# Reading a minibinder interface with LiaR, edit by edit

A glycine interrupts a run of bulkier, mostly hydrophobic side chains on a helix of LiaR, a transcriptional regulatory protein from Actinomycetes. This protein was the target for an 86-residue helical minibinder.

Target sequence: MSPIRVALVDDHPVFRIGMAALLDSLEGVSVVAQAASAAEARAVLGAPEGLDVVVMDLDLGDGSGVELTRDLARDRPDVPVLVMSMHEDDDSVAACLRAGARGYLVKSASPHEVERAVRAVANGELILAPGVAARAVANVLGGSRAAVPFPQLTDREREVLALVAAGLDNTAISRRLSLSTKTVRNYVAGVLAKLSLRDRAAAIVRAREEGLVDDDGSSARAAASR

Starting binder: NKKKKEKKKVKKLKKNAEKLMKKADKIIAENDDEEDINELIDFFYYIFLYQAEKIGDNEEVKELKEEFKEEREKLKEIVEEKAEKQ

The two are predicted to dock like this:
Amino acid sequence: MSPIRVALVDDHPVFRIGMAALLDSLEGVSVVAQAASAAEARAVLGAPEGLDVVVMDLDLGDGSGVELTRDLARDRPDVPVLVMSMHEDDDSVAACLRAGARGYLVKSASPHEVERAVRAVANGELILAPGVAARAVANVLGGSRAAVPFPQLTDREREVLALVAAGLDNTAISRRLSLSTKTVRNYVAGVLAKLSLRDRAAAIVRAREEGLVDDDGSSARAAASR
Amino acid sequence: NKKKKEKKKVKKLKKNAEKLMKKADKIIAENDDEEDINELIDFFYYIFLYQAEKIGDNEEVKELKEEFKEEREKLKEIVEEKAEKQ
Repeated sequence: MSPIRVALVDDHPVFRIGMAALLDSLEGVSVVAQAASAAEARAVLGAPEGLDVVVMDLDLGDGSGVELTRDLARDRPDVPVLVMSMHEDDDSVAACLRAGARGYLVKSASPHEVERAVRAVANGELILAPGVAARAVANVLGGSRAAVPFPQLTDREREVLALVAAGLDNTAISRRLSLSTKTVRNYVAGVLAKLSLRDRAAAIVRAREEGLVDDDGSSARAAASR
Repeated sequence: NKKKKEKKKVKKLKKNAEKLMKKADKIIAENDDEEDINELIDFFYYIFLYQAEKIGDNEEVKELKEEFKEEREKLKEIVEEKAEKQ
């Protein structure tokens, strides 16, 4: 089995060396890159080699770890970020999660906590240190990632549902989206099936309840809050 | 063979401890922040204890724990002496 390949980004040399020593001591984990600055991190993380996890400090002398996390989540969504920080306040945690971090630990975390977090994040899990305020995390997850109504729908299905909820009939939807009426009927049926709804009227009610459209039929801004 | 696998783990533990001590020596030579260096020495000790815990109770592991504890104390004295002369 190939190891979990880790990049470390931290401008504090003593912490970076200690963390590298810990991670290299773990079975199936290897530190393959280190960066002491945001500039170095961008050079290392821009390369297309296999990274499995980035361990990211928030306070980089020449830049922001939160901003770098946001850029990486956008440009390399295949490489999760585990943030390690001196801070455990709700605002710092929320900022990192909104930026796309998949984990958040305090720098005082034990070797066991670090190993667990690295393996969990590499496996696609979200991990947070003990002592992180559960309410702040729940608000961010609920508002950030679940803010797109009906995440089980494709973008096209959601678009069709929004037009249905705005009061358009299938003919009007077909004109709006340049689709046949048969194709529109198929989308509506698929939406009903995916949402376990009985009929079009139920879909309209549900879409308005979930905020996909407002009372005047315009699209809600759920996608903008992602 | 359990005894052979355990000896391999103990040998690896000893080798990793030696690597941690060499890293500590280098960091002491290259850095001047006493508090940071002392925290790192303690963190290396905790890494060693974590690895030792995974092997379990063994007389050779107990001896290595005592050796590492002694080296940790020696390193902290070196750091203290360096900081006082600066």

All structures and binding effects here were predicted, so experiments might tell a different story. Each mutant was built on and compared with the best design so far, called the reference. Edits always refer to binder residues.

## p.Glu66Lys

This charge reversal in helix 3 was expected to make little difference and was dropped. Neither design could be placed reliably on LiaR, leaving no contacts to compare.

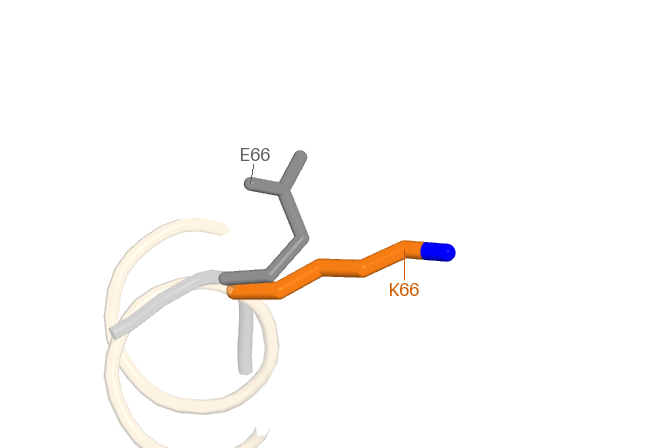
The p.Glu66Lys site, with the old side chain gray and the new one orange; target residues, blue in close-ups, were too distant to draw. Only one of the repeated predictions is pictured each time, with dashes for its possible hydrogen bonds; the text counts only contacts that most of the models share.

## p.Tyr50Glu

Glutamate at this helix 2 position was expected to hurt, so the starting design remained the reference. The binding geometry was uncertain before and after, and offered no explanation.

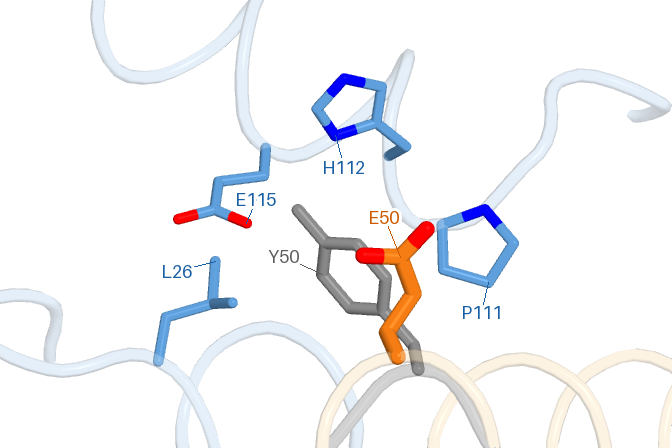
The p.Tyr50Glu edit with target Leu26, Pro111, His112 and Glu115.

## p.Tyr46Glu

This helix 2 edit was expected to help greatly, and the mutant became the reference. The previously unsettled binder now had a defined position, with Glu46 against target Pro111. Perhaps the tyrosine ring had been too bulky there, whereas glutamate's flexible stem could lie beside the proline.

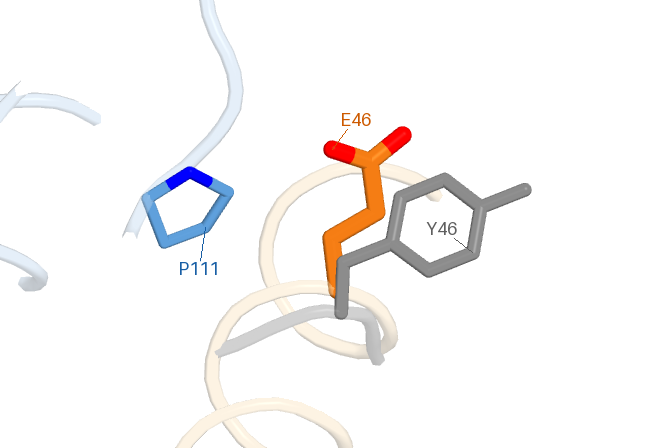
The p.Tyr46Glu edit beside target Pro111.

## p.Asp36Tyr

A tyrosine early in helix 2 was expected to hurt badly, and Asp36 stayed. Both side chains hydrogen-bonded to target His12 and touched target Val14, and the ring also leaned on His12. Farther along, however, binder Phe43 lost target Pro111, while binder Tyr50 lost its hydrogen bond to target His112 and its packing against Glu115. The extra bulk may have levered the helix away.

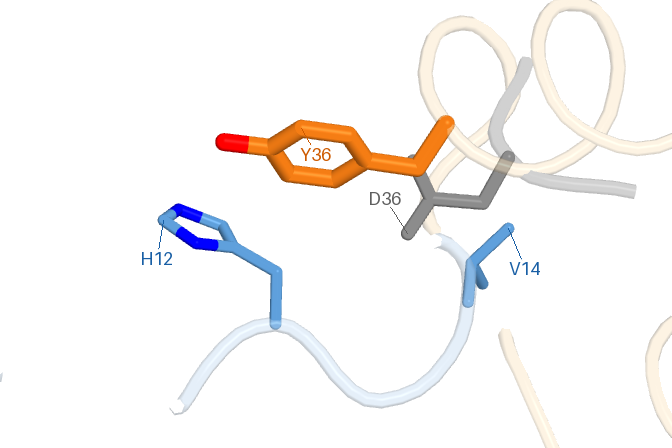
The p.Asp36Tyr edit with target His12 and Val14.

## p.Leu40Phe

Enlarging this helix 2 residue was expected to hurt severely, and the edit was discarded. Leu40 had rested against target Val14, but with phenylalanine the binder had no dependable placement. The space probably suited a branched aliphatic side chain better than a rigid ring.

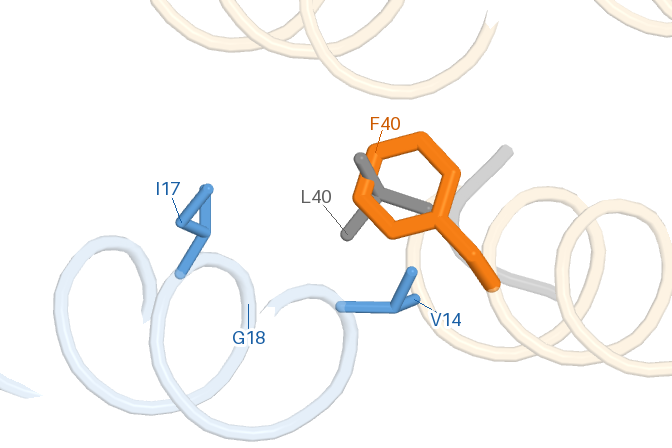
The p.Leu40Phe edit near target Val14, Ile17 and Gly18.

## p.Tyr50His

Histidine here was expected to help and was carried forward. Tyr50 had packed against target Pro111, His112 and Glu115, hydrogen-bonding to His112 and Glu115. His50 retained the packing with Pro111 and His112 and the bond to Glu115. No contact was gained, so a better fit for the smaller polar ring was only a possible explanation.

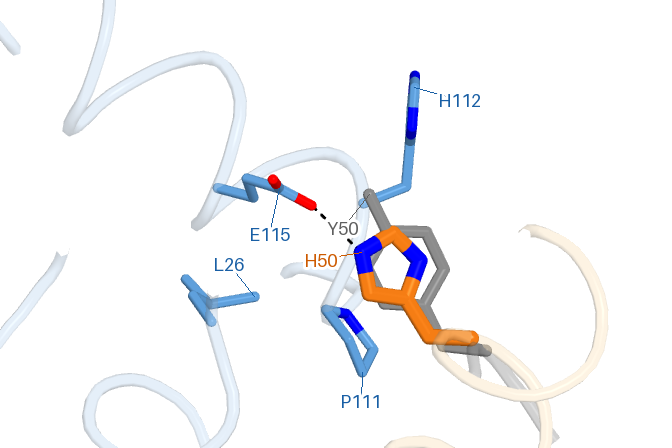
The p.Tyr50His edit among target Leu26, Pro111, His112 and Glu115.

## p.Gln51Leu

This helix 2 edit was expected neither to help nor to hurt, and the reference stood. Gln51 had packed against target Ser25 and hydrogen-bonded to it, whereas leucine only grazed it. That bond apparently contributed little, as often happens where water competes for the same partners.

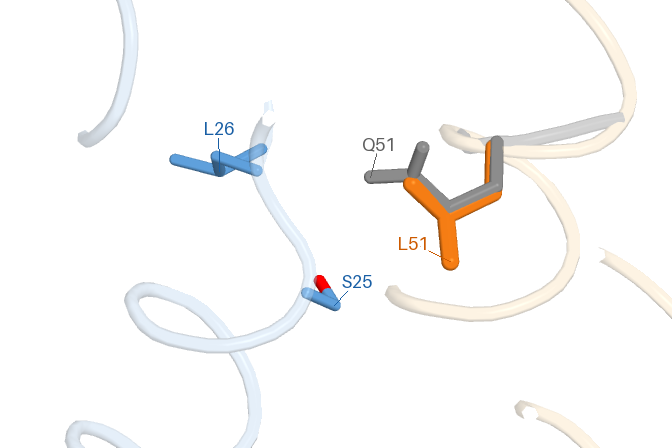
The p.Gln51Leu edit beside target Ser25 and Leu26.

## p.Glu46Trp

Tryptophan was expected to hurt a great deal, so Glu46 was retained. Glutamate had lain against target Pro111, while the mutant lacked a convincing binding geometry. Together with the original tyrosine, this suggested that large aromatic rings fitted poorly here.

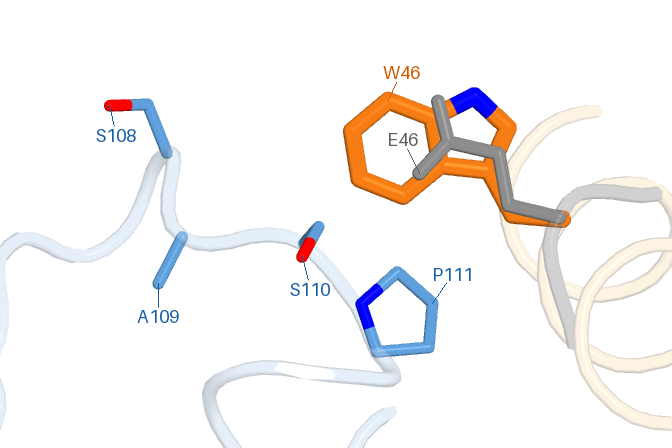
The p.Glu46Trp edit with target Ser108, Ala109, Ser110 and Pro111.

## p.Gln51His

This mutant became the reference, as its edit was expected to help. Like glutamine, His51 packed against target Ser25 and hydrogen-bonded to it. The flat ring may have matched the surface better, but the unchanged contacts did not account for the gain.

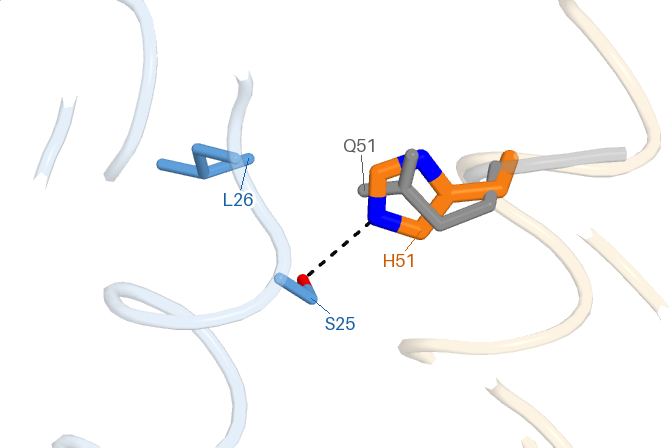
The p.Gln51His edit beside target Ser25 and Leu26.

## p.Lys23Arg + p.Phe43His

Together, these edits were expected to hurt substantially, and neither was kept. In helix 1, Arg23 preserved lysine's contact with target Ala21 and added a salt bridge to target Asp24. In helix 2, Phe43 had covered target Gly18, Leu22 and Pro111. His43 lost Pro111 but kept the others and hydrogen-bonded to the Gly18 backbone. Burying a polar ring on this hydrophobic patch was a plausible cost, although neither edit was tested alone.

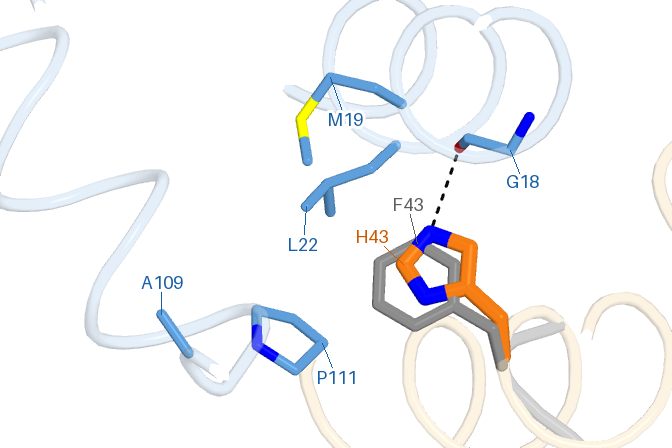
The p.Phe43His edit with target Gly18, Met19, Leu22, Ala109 and Pro111.

## p.Phe44Tyr

Adding a hydroxyl to this helix 2 ring was expected to hurt, so Phe44 remained. Both rings touched target Ala21, leaving the cause unclear. The hydroxyl may have been partly shielded from water without finding a partner.

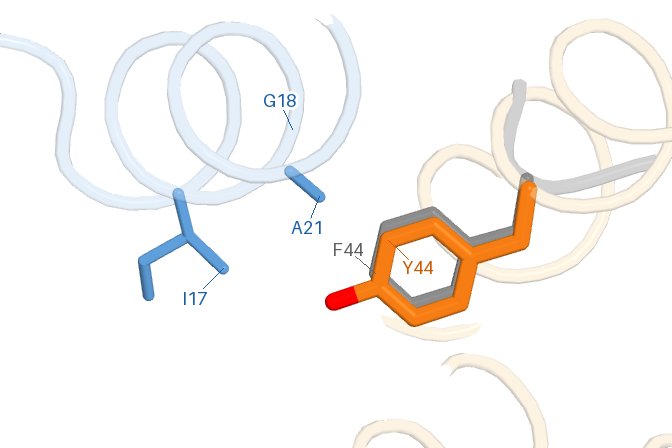
The p.Phe44Tyr edit near target Ile17, Gly18 and Ala21.

## p.Leu40Phe + p.His50Gln

The combination was expected to hurt heavily and was set aside. Leu40 had met target Val14, and His50 had engaged target Pro111, His112 and Glu115, but the mutant could not be positioned with confidence. Since p.Leu40Phe alone had done the same to an earlier reference, little could be concluded about Gln50.

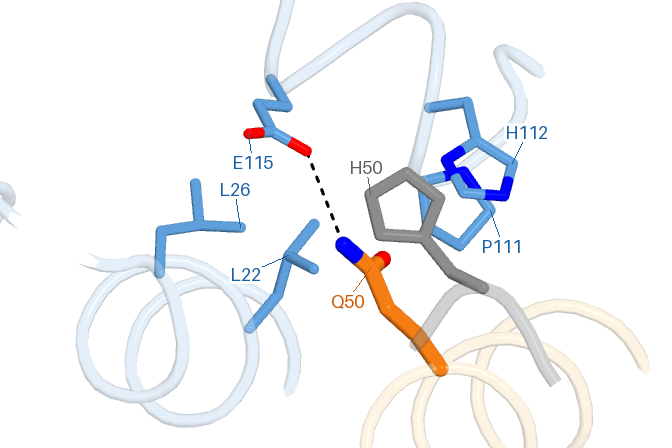
The p.His50Gln edit with target Leu22, Leu26, Pro111, His112 and Glu115.

## p.Asp36Ser + p.Ile47Thr

These helix 2 edits were expected to hurt considerably, leaving the reference unchanged. Ser36 maintained aspartate's hydrogen bond to target His12 and its contact with Val14. Ile47 had spanned target Ala21 and Leu22, whereas the smaller, more polar threonine reached only Leu22. Reduced hydrophobic packing seemed a likely cause, though a cost from Ser36 could not be excluded.

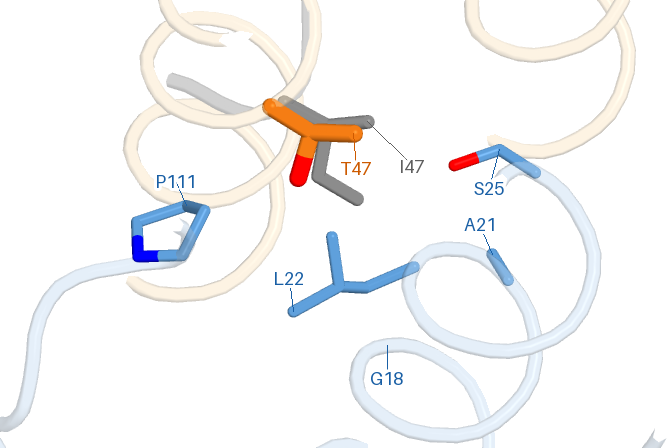
The p.Ile47Thr edit among target Gly18, Ala21, Leu22, Ser25 and Pro111.

## p.Asn31Phe + p.Asp36Glu

This pair was expected to help, and both edits entered the reference. Asn31, in the loop before helix 2, had made no lasting contact with LiaR, but Phe31 settled against target Pro13, Val14 and Ile17. Glu36 kept the hydrogen bond to target His12 and the contact with Val14, and also packed against His12. Covering more nonpolar surface probably mattered, but the credit could not be divided between the edits.

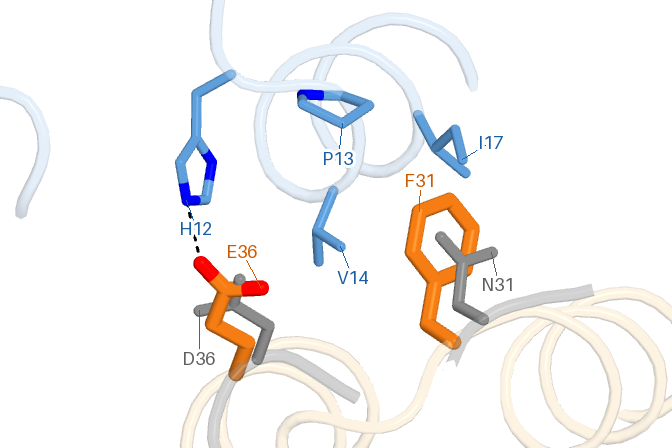
The p.Asn31Phe + p.Asp36Glu edits with target His12, Pro13, Val14 and Ile17.

## p.Lys26Gln

No real change was expected from this helix 1 edit, which was not adopted. Neither side chain engaged LiaR consistently. Elsewhere, binder Lys23 gained contact with target Ile17, and binder Phe44 with target Ala21, without evident benefit.

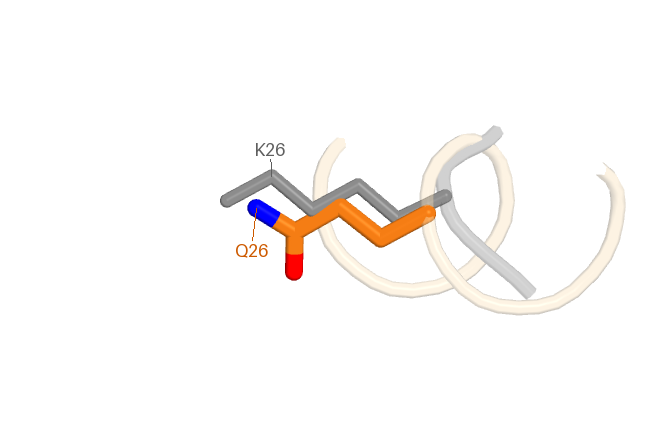
The p.Lys26Gln edit, with no target residue near enough to draw.

## p.Lys12Arg + p.Arg72Lys

These swaps were expected to be roughly neutral, and the reference stayed. Both conserved a positive charge, in helices 1 and 3 respectively, and neither position held a persistent target contact before or after. Binder Phe44 again picked up target Ala21, to no apparent advantage.

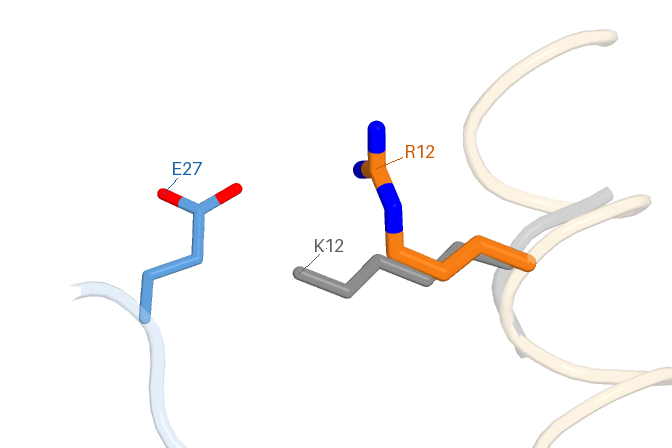
The p.Lys12Arg edit with target Glu27.

## The resulting design

The best design carried p.Asn31Phe + p.Asp36Glu + p.Tyr46Glu + p.Tyr50His + p.Gln51His. Relative to the start, these edits were expected to help greatly, and the interface was predicted with confidence.

Final binder: NKKKKEKKKVKKLKKNAEKLMKKADKIIAEFDDEEEINELIDFFYEIFLHHAEKIGDNEEVKELKEEFKEEREKLKEIVEEKAEKQ

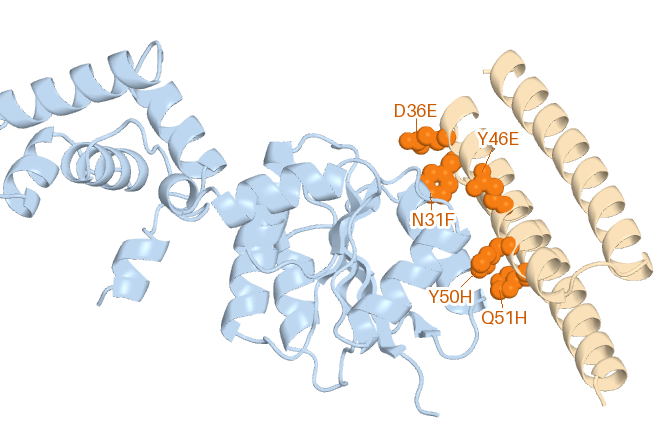
The whole final complex, with LiaR pale blue, the binder pale orange and side chains that differ from the start as orange spheres.

## What LiaR wanted from a binder

The predictions favored a hydrophobic center on helix 2: Leu40 against target Val14, Phe43 over target Gly18, Leu22 and Pro111, and Ile47 across target Ala21 and Leu22. Binder Phe31 extended this cover to target Pro13, Val14 and Ile17. From helix 1, Ile27 met target Ile17 and Lys23 met target Ala21.

Around that center, they favored polar side chains that could also pack: Glu36 at target His12, Glu46 at target Pro111, and His51 at target Ser25 and Leu26. Binder His50 lay against target Pro111 and His112 and hydrogen-bonded to target Glu115, which also formed a salt bridge with binder Lys54.

The predictions argued against large aromatics at binder positions 36, 40 and 46, tyrosine at 44 and, in the starting design, glutamate at 50. Polar replacements at 43 and 47 also looked unfavorable, though they were seen only in paired edits. An added hydrogen bond or salt bridge did not guarantee a predicted gain when central packing was lost.